The target is peptidyl-prolyl cis-trans isomerase-like 4 from Sphingobacteriaceae, possibly a single domain of it: MTKLFVVGFPRDMDKTELLELFSLHGLVDLVTVVTDKETDVSLGYGFIHMNDEAGARRAIAALDGAEIDDRKISVRVADNKNAPVAPTPPPVKKKRPRRTF

The starting binder is an antibody Fv: VH: QVQLVQSGGEVKKPGASVKVSCKASGYNANIRNISWVRQAPGQGLEWMGWIVRPTGATKYAQKVQGRVSMTIDTHTSTANMELRSLRSDDTAVYYCAKNTLHPLDGLIIFSISVWGQGTTVTVSS VL: DVVMTQSPLSLPVTLGQPASISCRSSQSLVDSHGKTYLSWFQQRPGQSPRRLIYKLSRRSSGVPDRFSGSGSGTDFTLKISRVEAEDVGVYYCMQSIQETNTFGGGTKVEIK

Backbone model:
């Protein structure tokens, strides 16, 4: 299992959409979207647990630096010691071919 | 802001090929996903296809399938579209455009956001 | 492919008056999450297109608030609340619900 840290995705993108996106690259074990405690609104970052490292590498290659709804996202392996840093708020927010992305 | 600057206009004979270049510059200039759209004189916009990095995957409009090739060179932040076996009805302004990705039901869909200035390609005998 | 149909083809407008452009799709542009994948582009005379609206109703950065998008599954409207001289040009809708994109035929806005 490889845990990915994903930052910068649109605030209206939910767990299911992230699951669909990352599942194109490998088997996904778990998706977590970090939300504001009071409002339950997405903070635009979260974690994707990929079943294996190969899938994780494919996901990073495909998605790191991609733009979703005019938002550039980052995808990297999560470090056990790193707490996620809250992303920059969006300003006052991307299909690849099937099986090839 | 990203700017897309295209190569200059070209005049070609039927049966020739043309290569239109599209270079990203400005903040966050790294090219990942590019769409190509053309516009014949006095006509509307016609989607031609897209290319995505890092896989190099492409999707082409059926009308140009088999005659078109799209590439991205990340070292130069340059996208290229080559159209072969030119015909008079390929006379058009060719635009590159930056894609925005959105996930959809296990697919990745591209939407067009920022456009280049256009490149006029004239095919005449 | 999804067919996009615009009306009217030509829209003469009076400065300061509202204008409305219609777009219809041959199938729904709504995904399984309730999001609508319709965009509007403006092409001023002699210029490249620019995006006005994406995901049905979201204005791109720098687009005046007199532009608004609305609609339902297959029927969409771009409204200009108060037409200005700089709004002359051709307006296109575009679907992005499929791996391909298709544009409407365009609506030419011109001052009476």
């Amino acid at each position: 299992m490889t845990k990915l840290f994903v930052v910068g995705f649109p605030r209206d993108m939910d767990k299911t959409e992230l699951l669909e996106l990352f599942s194109l690259h490998g088997l996904v074990d778990l998706v977590t979207v970090v939300t504001d405690k009071e409002t339950d609104v997405s903070l635009g970052y979260g974690f994707i647990h990929m079943n294996d490292e190969a899938g994780a590498r494919r996901a990073i290659a495909a998605l790191d630096g991609a733009e979703i709804d005019d938002r550039k996202i980052s995808v990297r392996v999560a470090d056990n010691k790193n707490a996620p840093v809250a992303p920059t708020p969006p300003p006052v927010k991307k299909k690849r071919p099937r099986r090839t992305f | 802001q990203v700017q897309l600057v295209q190569s200059g206009g070209e005049v070609k004979k039927p049966g020739a090929s043309v290569k239109v270049s599209c270079k990203a510059s400005g903040y966050n200039a790294n090219i990942r996903n590019i769409s190509w759209v053309r516009q014949a004189p006095g006509q509307g916009l016609e989607w031609m296809g897209w290319i995505v990095r890092p896989t190099g995957a492409t999707k082409y409009a059926q009308k140009v399938q088999g005659r078109v090739s799209m590439t991205i060179d990340t070292h130069t932040s340059t996208a290229n579209m080559e159209l072969r076996s030119l015909r008079s009805d390929d006379t058009a302004v060719y635009y590159c455009a930056k894609n925005t990705l959105h996930p959809l039901d296990g697919l990745i869909i591209f939407s067009i956001s920022v456009w280049g200035q256009g490149t006029t390609v004239t095919v005449s005998s | 492919d999804v067919v996009m149909t615009q009306s009217p083809l030509s829209l003469p407008v009076t400065l300061g008056q509202p204008a409305s452009i219609s777009c219809r799709s041959s199938q729904s542009l709504v995904d399984s999450h309730g999001k609508t994948y319709l965009s509007w582009f403006q092409q001023r005379p002699g210029q490249s297109p620019r995006r006005l609206i994406y995901k049905l109703s979201r204005r791109s950065s720098g687009v005046p608030d007199r532009f608004s998008g609305s609609g339902s599954g297959t029927d969409f409207t771009l409204k200009i609340s108060r037409v200005e001289a700089e709004d002359v040009g051709v307006y296109y809708c575009m679907q992005s619900i499929q791996e391909t994109n298709t544009f409407g035929g365009g609506t030419k806005v011109e001052i009476k």

The site spans helical residues (T16, E17, E20, L21, L24, A61, A62), a strand (G65 to I68) and acidic loops (D12, D69, D70). Binder residues are marked HC or LC, for heavy or light chain, and numbered sequentially along each chain. Unmarked residues are the target's.

Every structure and outcome here is a prediction, with no affinity measurement behind it. Each candidate is made from the running best and compared with it.

## Candidate 1: CDR-H3

Problem: What do HC D105K and HC F110V do to the starting design?

Solution: The pair scores about level. HC D105 sat near the like-charged E20, but the lysine makes no steady contact. The valine gives up packing on K95 and R96 and only grazes D69, and the pose shifts. Any relief from repulsion may be offset by lost contacts.

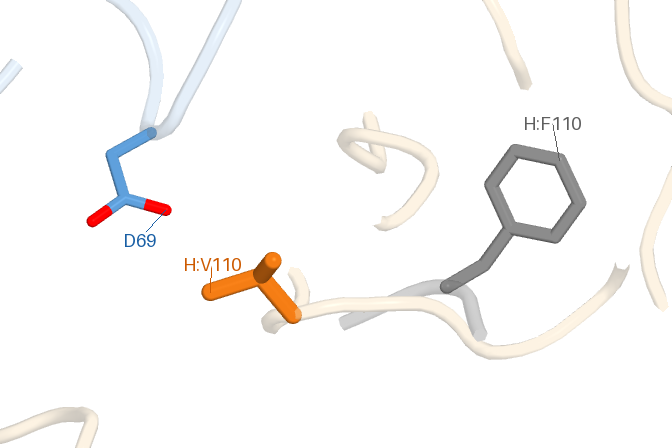
HC F110V near D69, with the old side chain gray, the new one orange and the target blue. Only one of the repeated predictions is pictured each time, with dashes for its possible hydrogen bonds; some don't hold up in repeat predictions, and the text doesn't count them.

## Candidate 2: CDR-L1

Problem: How does LC D31S fare?

Solution: It scores above the start and becomes the running best. The aspartate lay close to E17, while serine makes no steady contact. The pose shifts and some salt bridges go, so the likely benefit is the removal of repulsion.

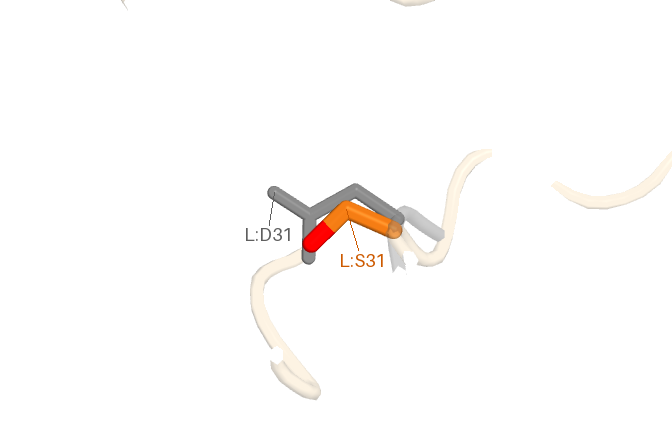
LC D31S, with no target residue close enough to draw.

## Candidate 3: CDR-H1

Problem: What happens with HC R32W?

Solution: It roughly ties the running best. Arginine hydrogen-bonds to the backbone of A61, A62 and D64, whereas tryptophan only brushes G65. The contacts do not explain why that loss is tolerated.

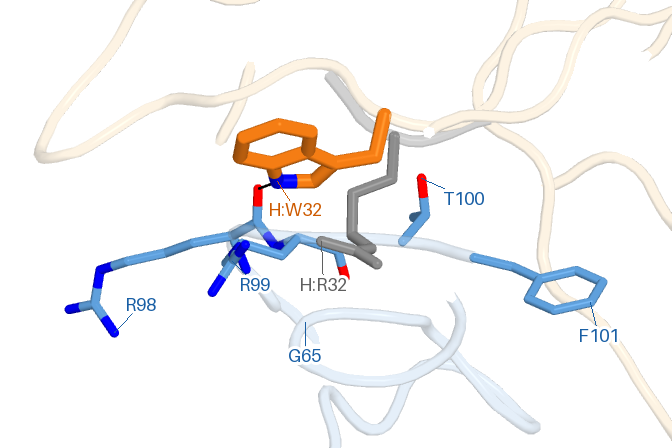
HC R32W with target G65 and R98 to F101.

## Candidate 4: CDR-H3 and CDR-L1

Problem: What about HC D105G with LC S32D?

Solution: The score hardly moves. Glycine sheds the charge near E20 and keeps the backbone hydrogen bond to it. LC S32 only skimmed E20, and its replacement makes no steady contact. Removing one acid while adding another may cancel out.

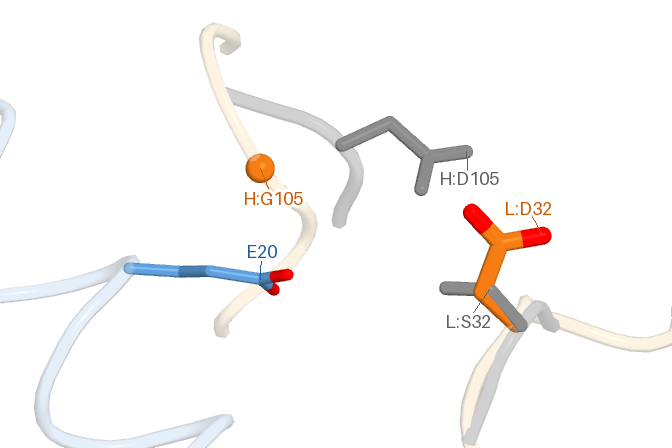
HC D105G and LC S32D with E20.

## Candidate 5: Two aliphatic residues

Problem: How do HC L101V and HC I108V, both in CDR-H3, perform?

Solution: They score below the running best. HC L101 paired with the E67 backbone and packed on I68, while HC I108 lay against L24. Neither valine holds a steady contact, suggesting too little hydrophobic reach at one or both positions.

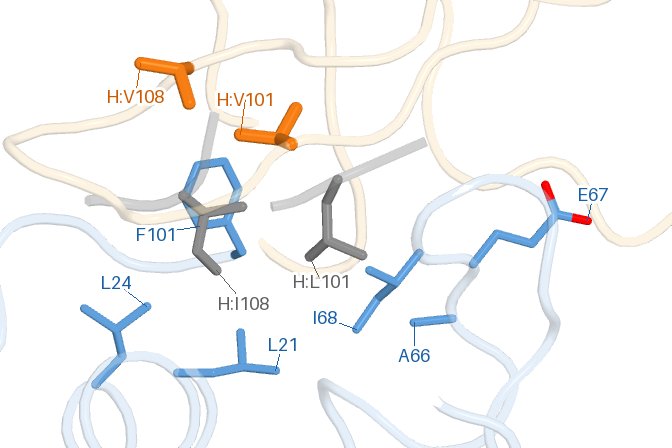
HC L101V and HC I108V with L21, L24, E67 and I68.

## Candidate 6: Two basic residues

Problem: What follows from LC K35R in CDR-L1 and LC R58G in CDR-L2?

Solution: This candidate scores lower. The new arginine keeps the lysine's bonds to E17 and the D12 backbone and adds a salt bridge to D14. Glycine, however, gives up the bridge to D12, a plausible cost, though neither mutation is tested alone.

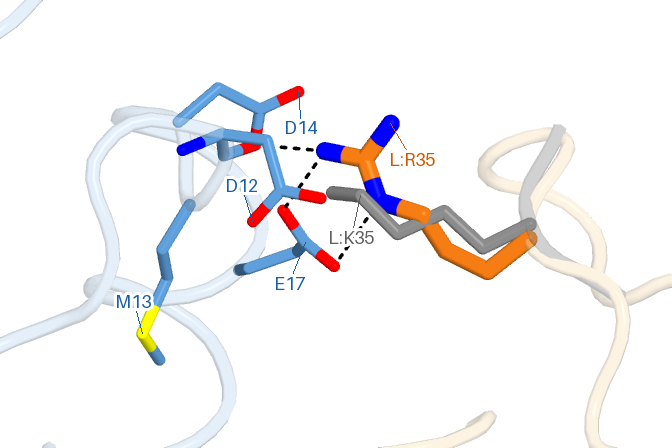
LC K35R with D12, D14 and E17.

## Candidate 7: CDR-H1 and CDR-H3

Problem: Where do HC N30G and HC T100S land?

Solution: They score above the running best, and both carry forward. HC position 30 has no steady contact either way. Threonine bonded to the backbone of E67, D69 and D70, while serine concentrates on D70, both backbone and side chain. That may suit the loop, but the glycine could contribute too.

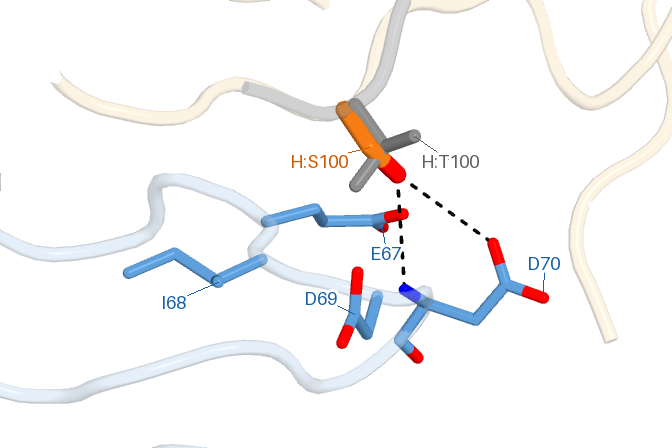
HC T100S with E67 to D70.

## Candidate 8: CDR-L1

Problem: What is the effect of LC K35P?

Solution: It scores far below the running best. Lysine bonded to the D12 backbone and formed a salt bridge with E17. Proline, uncharged and unable to donate a hydrogen bond, does neither, and may also distort the loop.

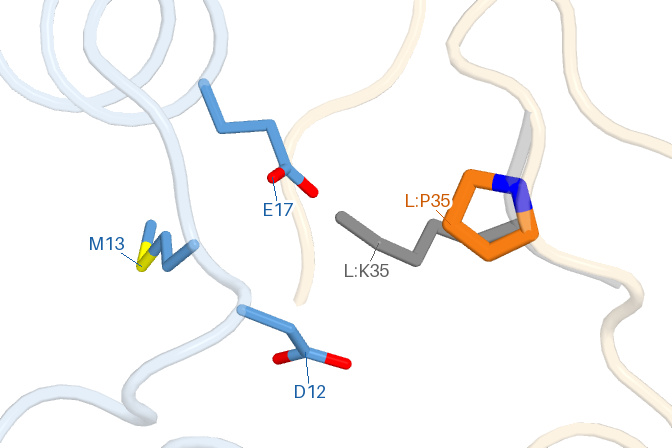
LC K35P with D12, M13 and E17.

## Candidate 9: Neighbors in CDR-H3

Problem: How do HC P103G and HC L104A fare?

Solution: Together they score far lower. Proline nestled against M13, E17, E20 and L21, whereas glycine only skims the helix. Alanine loses the leucine's faint touch on E20, and the pose shifts. Lost packing and a floppier loop are likely causes.

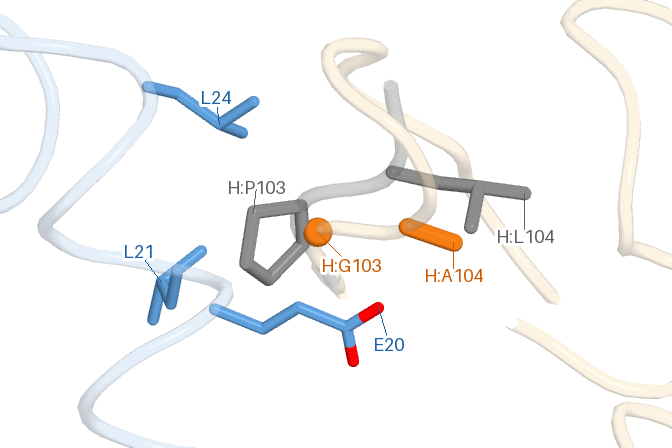
HC P103G and HC L104A with E20, L21 and L24.

## Candidate 10: CDR-H1

Problem: What does HC N28T bring?

Solution: It scores below the running best. Asparagine made only glancing contact with K72, and threonine hydrogen-bonds to it, so the contacts leave the drop unexplained.

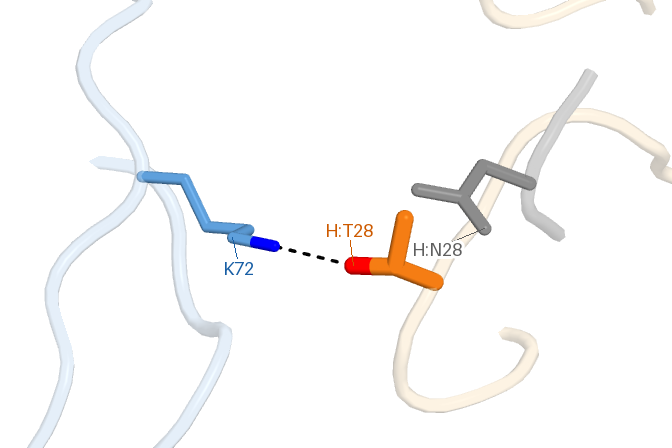
HC N28T with K72.

## Candidate 11: CDR-H1 and CDR-H3

Problem: What comes of HC R32K with HC P103H?

Solution: The score falls below the running best. Lysine keeps the backbone bonds to A61 and D64 but not A62. Histidine bonds to E20 yet leaves M13 and E17, and the pose shifts. Since tryptophan was tolerated at HC position 32, losing the proline is the likelier cause.

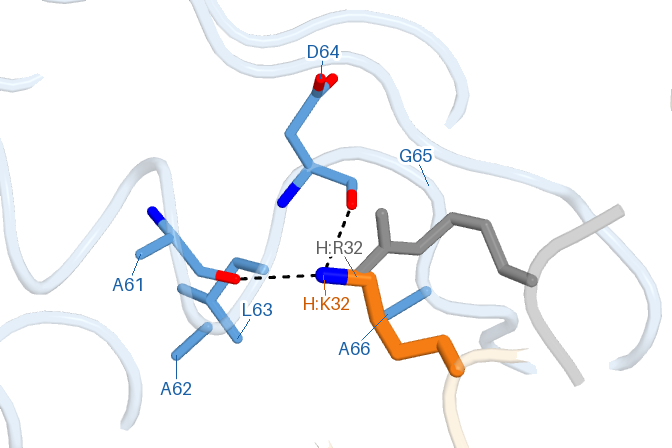
HC R32K with A61 to A66.

## Candidate 12: CDR-H2 and CDR-H3

Problem: How do HC P54T and HC I108L compare?

Solution: They score lower. Threonine packs on A61 and A62 as proline did, but leucine barely reaches L24, where isoleucine packed on both L21 and L24. HC S100 also lets go of D70. Side-chain shape may matter at this hydrophobic patch.

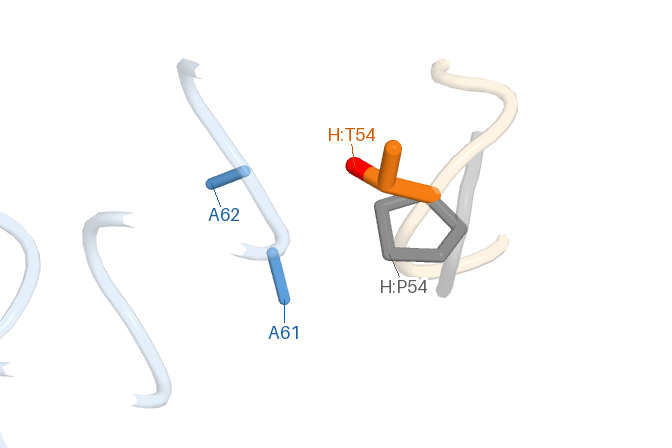
HC P54T with A61 and A62.

## Candidate 13: CDR-H3 and CDR-L2

Problem: What happens with HC S100R and LC K55Y?

Solution: This pair scores far below the running best. In a different pose, arginine leaves D70 for salt bridges with D12, E17 and D69. Tyrosine packs on L24, abandoning the lysine's bridges to D12 and D69. The new bridges apparently cannot make up for the original arrangement.

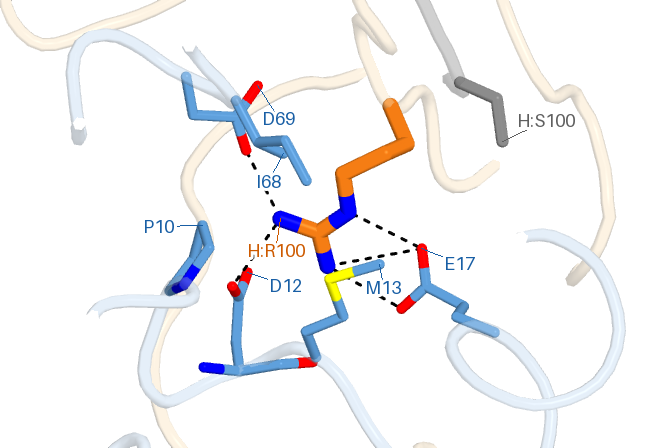
HC S100R with D12, E17 and D69.

## Candidate 14: CDR-H3 and CDR-L1

Problem: What do HC L104R and LC H33K do?

Solution: They score below the running best. Arginine, like leucine, only grazes E20. Lysine still packs on T16 and E17 but trades the histidine's hydrogen bond to E20 for a salt bridge to D14, possibly a poor exchange.

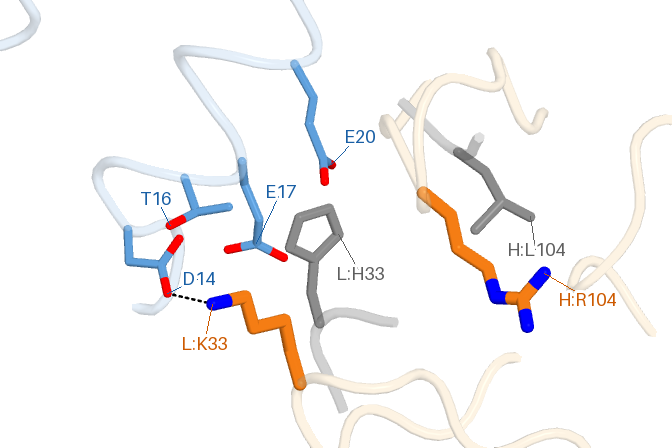
LC H33K and HC L104R with D14, T16, E17 and E20.

## Candidate 15: CDR-H3

Problem: How does HC S100R fare alongside HC P103V?

Solution: The candidate scores far lower. No reliable pose emerges, so new contacts cannot be read. The mutations replace both the serine that held D70 and the proline that sat on the helix, and either could be responsible.

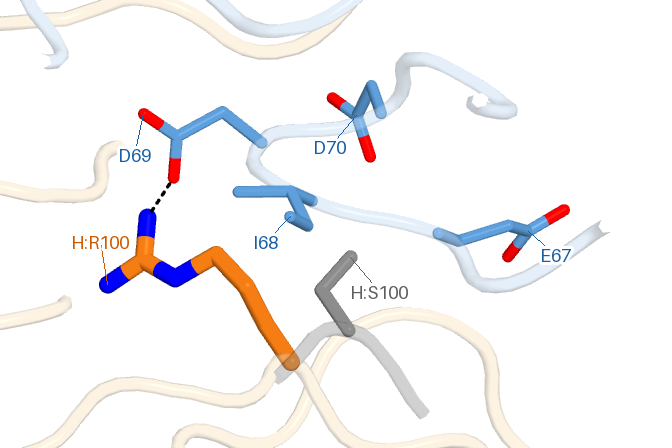
HC S100R with E67 to D70.

## Candidate 16: Two leucines

Problem: What about HC L101I and HC L104N in CDR-H3?

Solution: They score far above the running best and take its place. Isoleucine keeps the backbone pairing with E67 but not the packing on I68, and asparagine only brushes E20, as leucine did. LC H33 gains a hydrogen bond to T16. These small changes hardly explain the gain. Perhaps isoleucine favors the strand-like backbone, or asparagine suits an exposed spot.

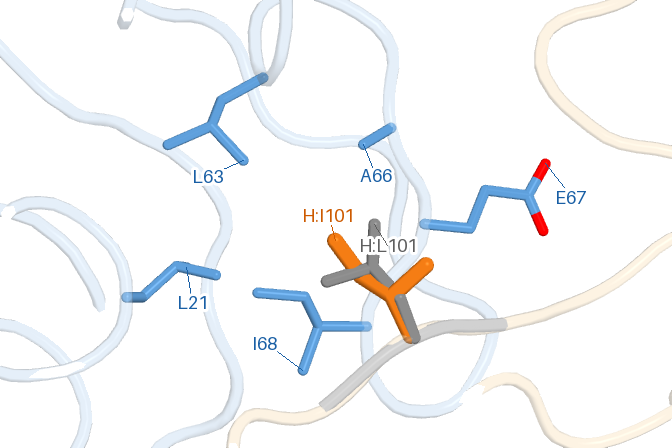
HC L101I with L21, L63, E67 and I68.

## Candidate 17: CDR-H3

Problem: What results from HC N99D and HC G106L?

Solution: The pair scores below the running best with contacts unchanged: HC position 99 grazes E67, and HC position 106 keeps its backbone bond to E20. An acid near E67, or loss of glycine's flexibility, could be the cost.

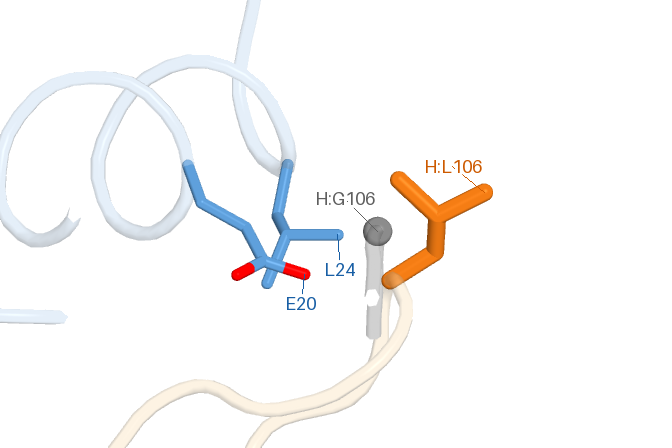
HC G106L with E20 and L24.

## Candidate 18: CDR-L1

Problem: How does LC Y37S turn out?

Solution: It scores far lower. Tyrosine only just touched E17, and serine makes no steady contact. So small a contact does not account for the drop; the ring may support neighboring loops.

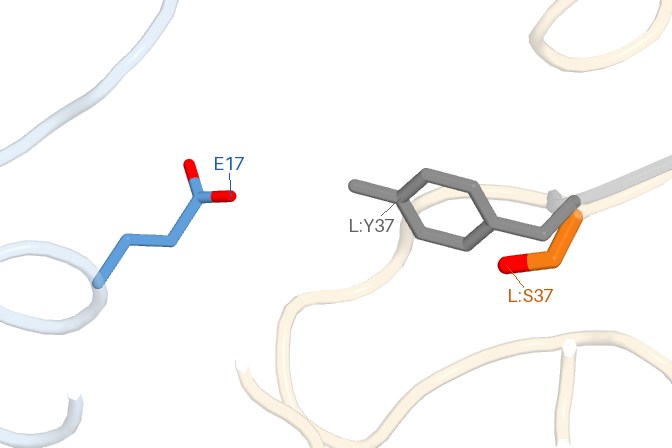
LC Y37S with E17.

## What the target wants

The overall best is candidate 16, carrying LC D31S and HC N30G, T100S, L101I and L104N. It scores far above the start, with a confidently predicted interface: VH: QVQLVQSGGEVKKPGASVKVSCKASGYNAGIRNISWVRQAPGQGLEWMGWIVRPTGATKYAQKVQGRVSMTIDTHTSTANMELRSLRSDDTAVYYCAKNSIHPNDGLIIFSISVWGQGTTVTVSS VL: DVVMTQSPLSLPVTLGQPASISCRSSQSLVSSHGKTYLSWFQQRPGQSPRRLIYKLSRRSSGVPDRFSGSGSGTDFTLKISRVEAEDVGVYYCMQSIQETNTFGGGTKVEIK

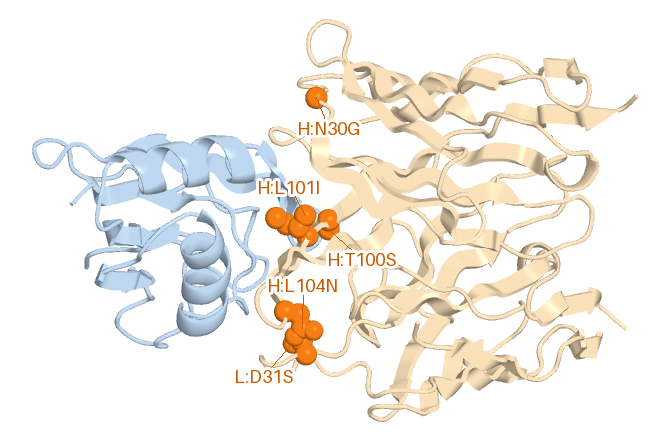
The final complex, with the target pale blue, the binder pale orange and changed side chains as orange spheres.

The predictions favor basic residues placed against the acidic patches: LC K35 at E17, LC K55 and LC R58 at D12, LC R51 at D70 and HC K98 at E67. They also favor neutral serine at LC position 31, LC H33 bonding to T16 and E20, and the aromatic LC Y37.

In CDR-H3, they favor small, polar HC S100 at D70, HC I101 paired with the E67 backbone, and compact hydrophobic packing by HC P103 and HC I108 around L21 and L24, with HC N104 and HC G106 in between. Much of this evidence comes from paired mutations, so individual preferences are tentative.

They argue against an acid beside E17, proline at LC position 35, arginine at HC position 100, and replacing HC P103 or HC I108. Extra positive charge or a new hydrogen bond is not enough by itself to improve predicted binding.